Varying a nanobody against the sulfur carrier subunit of molybdopterin synthase

The target was the sulfur carrier subunit of bacterial molybdopterin synthase, a small protein that supplies sulfur for making the molybdenum cofactor. The binding site spanned several strands, their neighboring loops and the C-terminal tail.

Target sequence: MVTIHLFGMTKMLAGNQGTLSLSLHDGKRVKDLVSVIDAAYPKIGELLQKKKVLVSVNQEIAHEDLEVKDGDEIALLPPFAGGSEGC

Starting nanobody sequence: EVQLVESGGGLVQPGGSLTLSCAASGFAFSLYSMAWYRQAPGKKRELVAAIDFASYKKYMDSVKGRFTISRDNAKNSVYLQMNSLRAEDTAVYYCARLAPVTYEPSSWGQGTLVTVSS

Predicted starting complex, target first:
Amino acid sequence: MVTIHLFGMTKMLAGNQGTLSLSLHDGKRVKDLVSVIDAAYPKIGELLQKKKVLVSVNQEIAHEDLEVKDGDEIALLPPFAGGSEGC
Amino acid sequence: EVQLVESGGGLVQPGGSLTLSCAASGFAFSLYSMAWYRQAPGKKRELVAAIDFASYKKYMDSVKGRFTISRDNAKNSVYLQMNSLRAEDTAVYYCARLAPVTYEPSSWGQGTLVTVSS
Repeated sequence: MVTIHLFGMTKMLAGNQGTLSLSLHDGKRVKDLVSVIDAAYPKIGELLQKKKVLVSVNQEIAHEDLEVKDGDEIALLPPFAGGSEGC
Repeated sequence: EVQLVESGGGLVQPGGSLTLSCAASGFAFSLYSMAWYRQAPGKKRELVAAIDFASYKKYMDSVKGRFTISRDNAKNSVYLQMNSLRAEDTAVYYCARLAPVTYEPSSWGQGTLVTVSS
């Protein structure tokens, strides 16, 4: 089981859930995680596959072959919301 | 290793313009949000502008309409175009790479001095 933190549009597309808990049966790499997300949440999966949303692991942008471990801080990173006040 | 090298600072008269550049290396530049911060003598370092991996931009209120942040992923560079400069823009300007989720600076350049004076 891995826990994935969701923000902005990815949170909305997951029914306003702030986290997802997923089982990785076929592998522990970031690309395997993306495949599980795509199966369960196709709209989020599409954004990940199109690079409109990125995966971060432990505050670094993760490449697809990175292995994830229990306790890793995993998040989906959407782009800035356009027109937001202040940095 | 992450390296950020700023250039383009200098002395300019009020109302003038400067372009700051930040050359980045040691990381997948196109995937990271970048920012310009500034620090005037005796003041806290403050965010001036940020640009994300998708080139969406944010600015502090006092620079909106005068400053433009941009990036060139082919050159691993981020820029700050500063127009209509004022004395209060005098500061050391720093390029920063931002952490993904928190948007806190994770790496800094050495800074480039901008002085706006008559």

All structures and changes in binding described here came from computation, not measurement. Numbering runs sequentially along each chain instead of following an antibody scheme. Each trial made one mutation in the best design so far and was compared with that design, and only improvements were carried forward.

The first trial changed S to D at position 106 in CDR3, where serine had no steady contact with the target. The predicted outcome was a large loss of affinity. The variant could not be placed reliably on the target, a result the contacts did not explain.

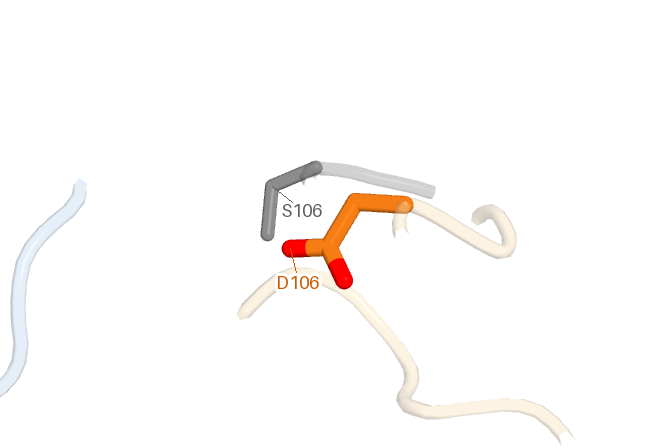
S to D at position 106, with the old side chain gray and the new one orange; target residues, blue in other close-ups, are too distant to appear. Throughout, dashed lines are the polar contacts of just the one model drawn; only those that persist from model to model count as bonds in the text.

Next came F to I at position 53 in CDR2. The phenylalanine lay against target K52, L54, L77, P78 and P79. The computed effect on affinity was strongly detrimental, and no dependable binding geometry emerged. A smaller, branched side chain probably could not cover this broad, mostly nonpolar patch as the ring had.

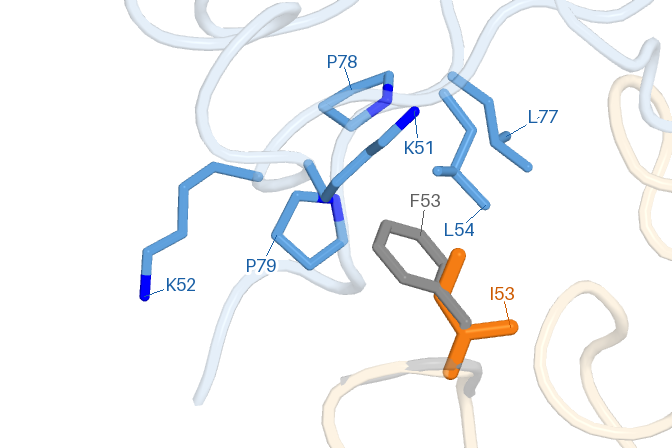
F to I at position 53, overlaid on the earlier pose, with target K52, L54, L77, P78 and P79.

The mutation S to D at position 33 in CDR1 replaced a serine that just grazed target F80. This variant was predicted to perform worse than the best design so far. Its placement was uncertain, but a charge beside a nonpolar ring was a plausible cause, since burying a carboxylate strips away its water.

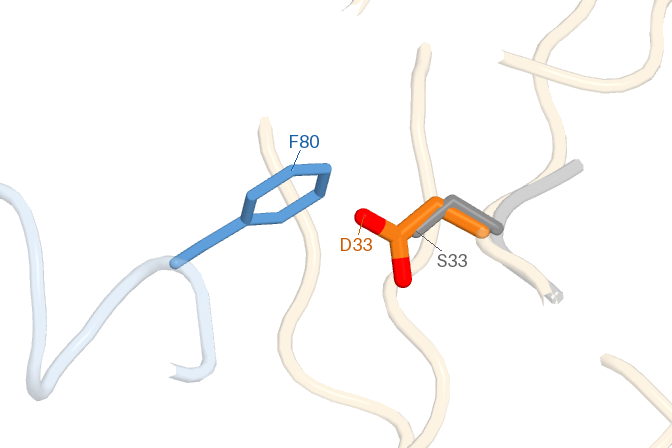
S to D at position 33, beside target F80.

Another trial made F to M at position 53, again replacing the ring that rested on the target patch around L54 and P79. A large drop in affinity was predicted, with no convincing bound arrangement. Methionine, like isoleucine, is hydrophobic, so the patch seemed to need the flat aromatic shape as well.

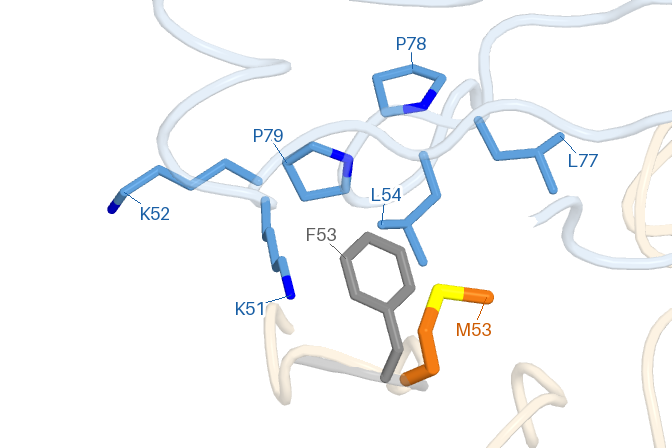
F to M at position 53, among target K52, L54, L77, P78 and P79.

In CDR3, R to Y at position 97 replaced an arginine that formed a salt bridge with target E60. The modelled effect on affinity was beneficial, and the mutation was kept. Tyrosine made no lasting target contact, while binder L31 lost its packing against target L54 and binder Y32 lost its hydrogen bond to target E60. The contacts did not explain the gain, though they suggested that the salt bridge was dispensable.

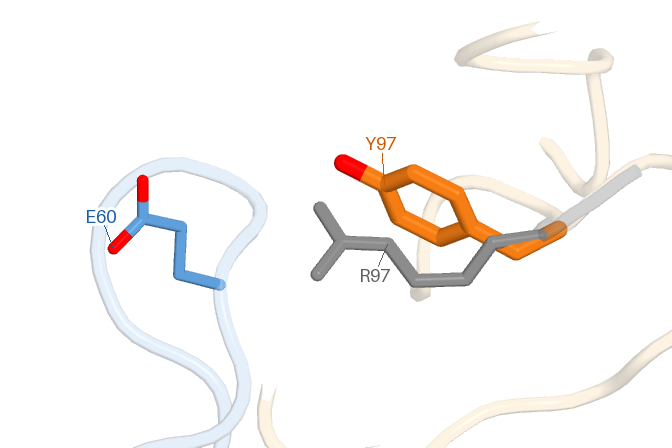
R to Y at position 97, near target E60.

The next mutation was Y to G at position 103 in CDR3. The tyrosine touched target F80, S84 and E85 and was hydrogen bonded to S84. The variant was predicted to bind less well than the best design so far. Glycine held no steady contact, so the loop had probably lost a grip on the target's tail.

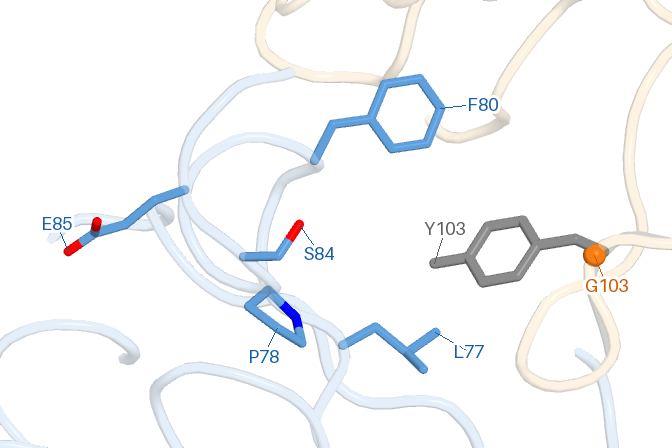
Y to G at position 103, with target F80, S84 and E85.

In the same loop, P to G at position 100 replaced a proline nestled against target S56, Q59, E60, I61 and L77. The prediction was a large loss of affinity, with no reliable pose. Glycine offers less packing surface and frees a backbone that proline restrains, and either could have mattered.

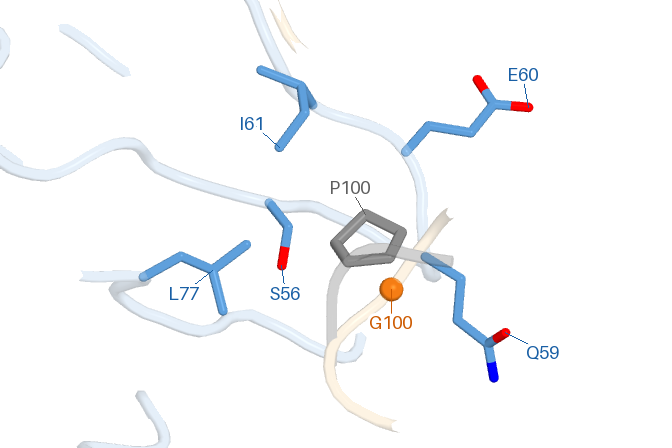
P to G at position 100, overlaid on the earlier pose, with target S56, Q59, E60, I61 and L77.

In CDR2, Y to D at position 56 replaced a ring lying against target P79, F80 and A81. The expected effect on affinity was favorable, and this became the best design so far. Aspartate still touched F80 and A81 and added a hydrogen bond to the A81 backbone. A short hydrogen bond acceptor apparently suited this stretch of backbone better than a bulky ring.

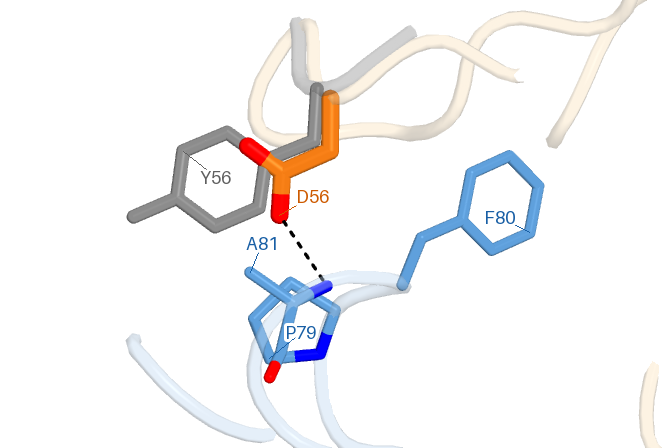
Y to D at position 56, with target P79, F80 and A81.

The following trial made K to M at position 58 in CDR2, where lysine leaned on target F80. In the prediction, the variant performed far worse than the best design so far, and its position on the target was unresolved. Methionine can pack much as lysine's stem does, so the charged tip may have mattered, although the F80 contact alone did not show why.

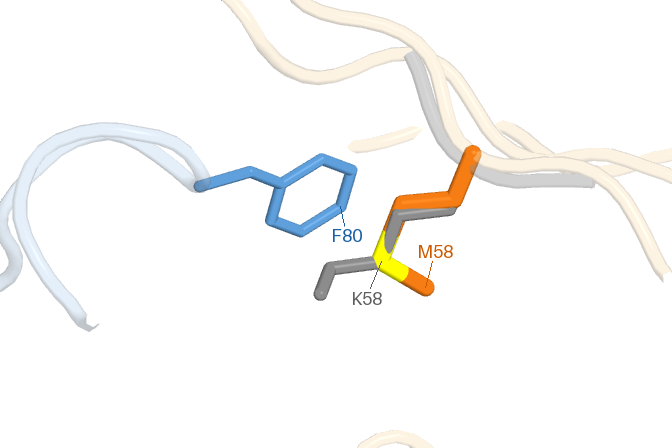
K to M at position 58, overlaid on the earlier pose, beside target F80.

In CDR1, Y to K at position 32 replaced a tyrosine that packed against target I61 and hydrogen bonded to its backbone. The computed outcome was a steep fall in affinity, without a trustworthy model of the complex. Flexible, charged lysine probably could not reproduce a ring that both packed and held a hydroxyl in place.

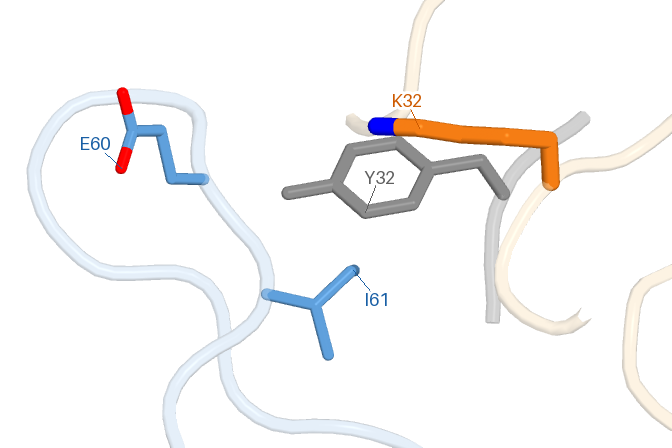
Y to K at position 32, with target E60 and I61.

Then came S to V at position 33, where serine still only brushed target F80. The predicted effect on affinity was beneficial, and the mutation was carried forward. Valine packed against the F80 ring. Together with the earlier aspartate result, this suggested that the position preferred a compact nonpolar side chain.

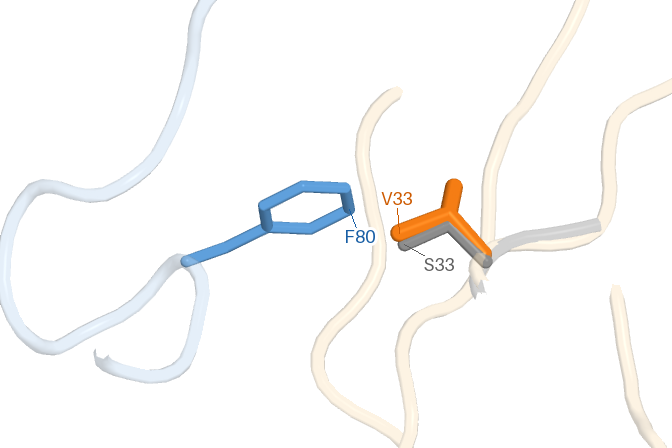
S to V at position 33, beside target F80.

The mutation Y to D at position 103 replaced a tyrosine that now touched target S84, G86 and C87, still hydrogen bonding to S84. The variant was computed to fare far worse than the best design so far, and no clear binding mode was found. Aspartate likely lacked the reach and surface to hold the tail, and target E85 may have repelled it.

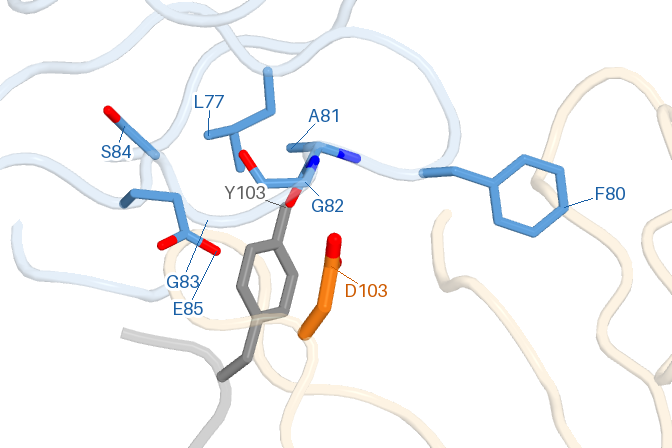
Y to D at position 103, with target L77 and F80 through E85.

Next was D to L at position 56, where aspartate touched target F80 and A81 and bonded to the A81 backbone. The predicted outcome was a large loss of affinity. Leucine packed against target P79, F80 and A81 but made no hydrogen bond, and binder Y103 lost its bond and packing with target S84. Like tyrosine before it, leucine suggested that packing here could not substitute for the backbone bond.

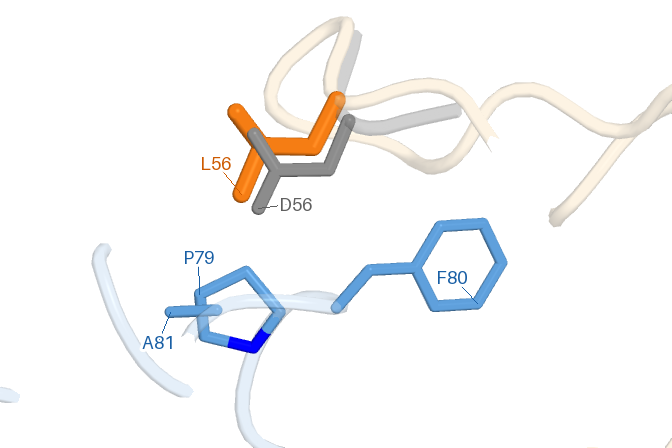
D to L at position 56, with target P79, F80 and A81.

Also in CDR2, A to I at position 50 replaced an alanine resting against target F80. The modelled effect on affinity was strongly detrimental. Isoleucine still touched F80, but binder Y103 came away from target S84, losing its hydrogen bond. The extra bulk may have nudged the tail out of position.

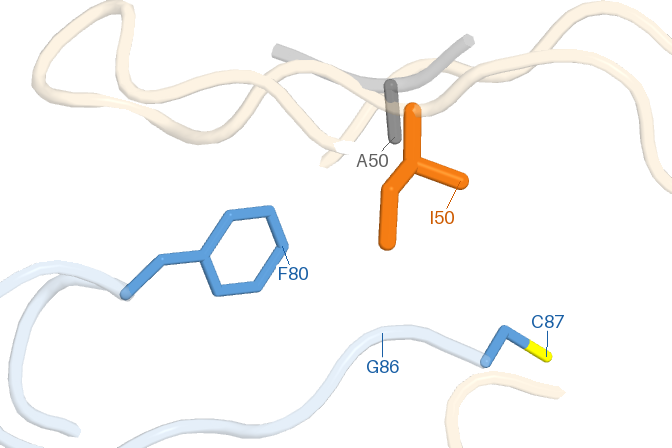
A to I at position 50, with target F80, G86 and C87.

The mutation P to Q at position 100 replaced the proline seated against target S56, Q59 through I61, and L77. The variant was predicted to bind far more weakly than the best design so far and had no well-defined pose. As with glycine, the likely cause was loss of the compact, rigid ring.

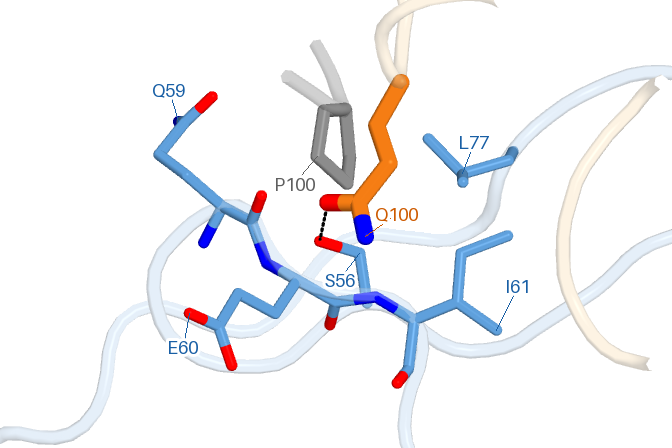
P to Q at position 100, with target S56, Q59, E60, I61 and L77.

Another trial made K to H at position 58. By then lysine packed against target F80 and E85, formed a salt bridge with E85 and hydrogen bonded to the C87 backbone. A large loss of affinity was predicted. Histidine touched F80 and C87 but made neither polar interaction. Taken with methionine, this pointed to a need for both length and positive charge.

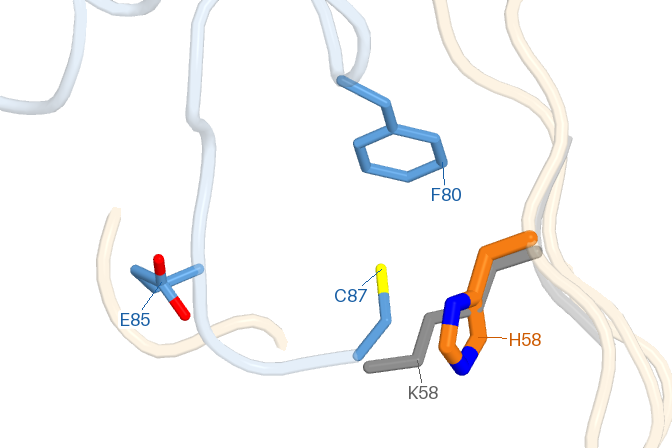
K to H at position 58, with target F80, E85 and C87.

The mutation Y to G at position 103 was then tried in the updated design, where tyrosine bonded to target S84 and lay along G86 and C87. The expected effect on affinity was strongly detrimental. Glycine again made no steady contact. The penalty exceeded the earlier one, suggesting that a residue's worth depended on the rest of the interface.

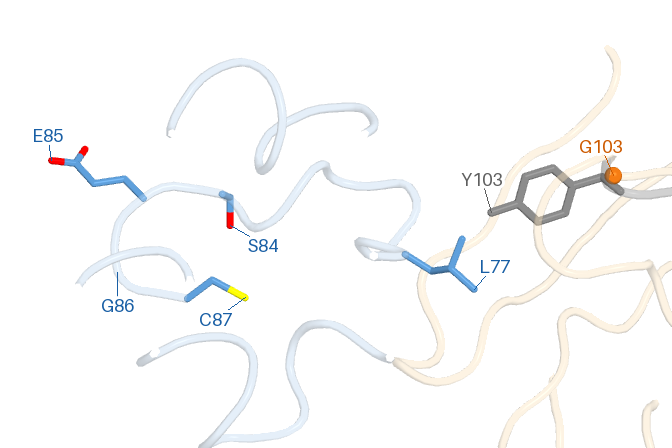
Y to G at position 103, with target S84, E85, G86 and C87.

In CDR3, V to Y at position 101 replaced a valine that touched target F7. The variant was predicted to perform far worse than the best design so far, and its placement was unreliable. The larger ring may not have fitted against the neighboring target strands.

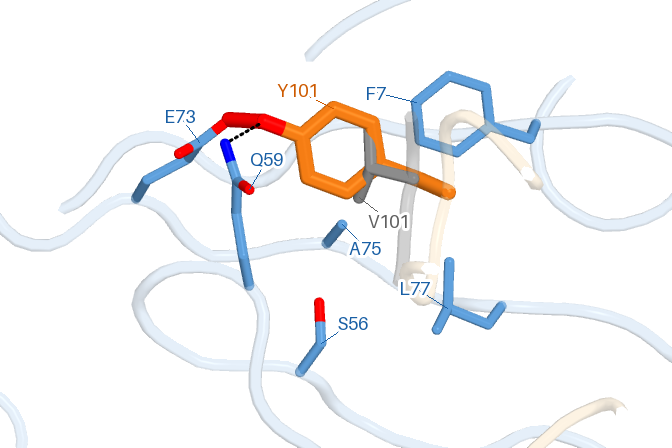
V to Y at position 101, with target F7, S56, Q59, A75 and L77.

The best design overall combined R to Y at position 97, Y to D at position 56 and S to V at position 33. It was predicted to bind far better than the start, and its interface was modelled with confidence.

Final nanobody sequence: EVQLVESGGGLVQPGGSLTLSCAASGFAFSLYVMAWYRQAPGKKRELVAAIDFASDKKYMDSVKGRFTISRDNAKNSVYLQMNSLRAEDTAVYYCAYLAPVTYEPSSWGQGTLVTVSS

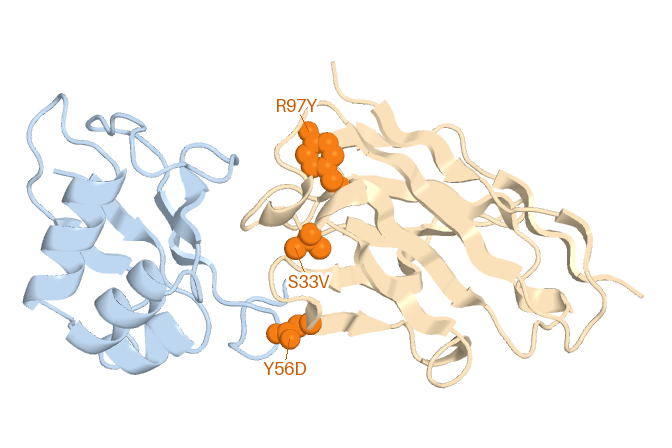
The final complex, with the target pale blue, the binder pale orange and side chains that differ from the start as orange spheres.

The predictions favored a binder that surrounded target F80, using a compact nonpolar side chain at binder position 33 and a small one at 50. They also favored polar anchors along the tail. Binder D52 and D56 bonded to the backbone of target F80 and A81, respectively, the long, positive binder K58 reached target E85 and C87, and binder Y103 bonded to target S84.

On the body of the target, the preferred binder residues were an aromatic F53 over the patch around target L54 and P79, L31 and Y32 against target I61, a rigid P100 beside that same residue and a modestly sized V101 against target F7. Tyrosine was preferred to arginine at binder position 97, for no evident reason in the contacts. The predictions argued against negative charge at binder positions 33, 103 and 106, extra bulk at 50 and 101, trading the polar anchors at 56 and 58 for packing alone, and giving up the rings at 32, 53, 100 and 103.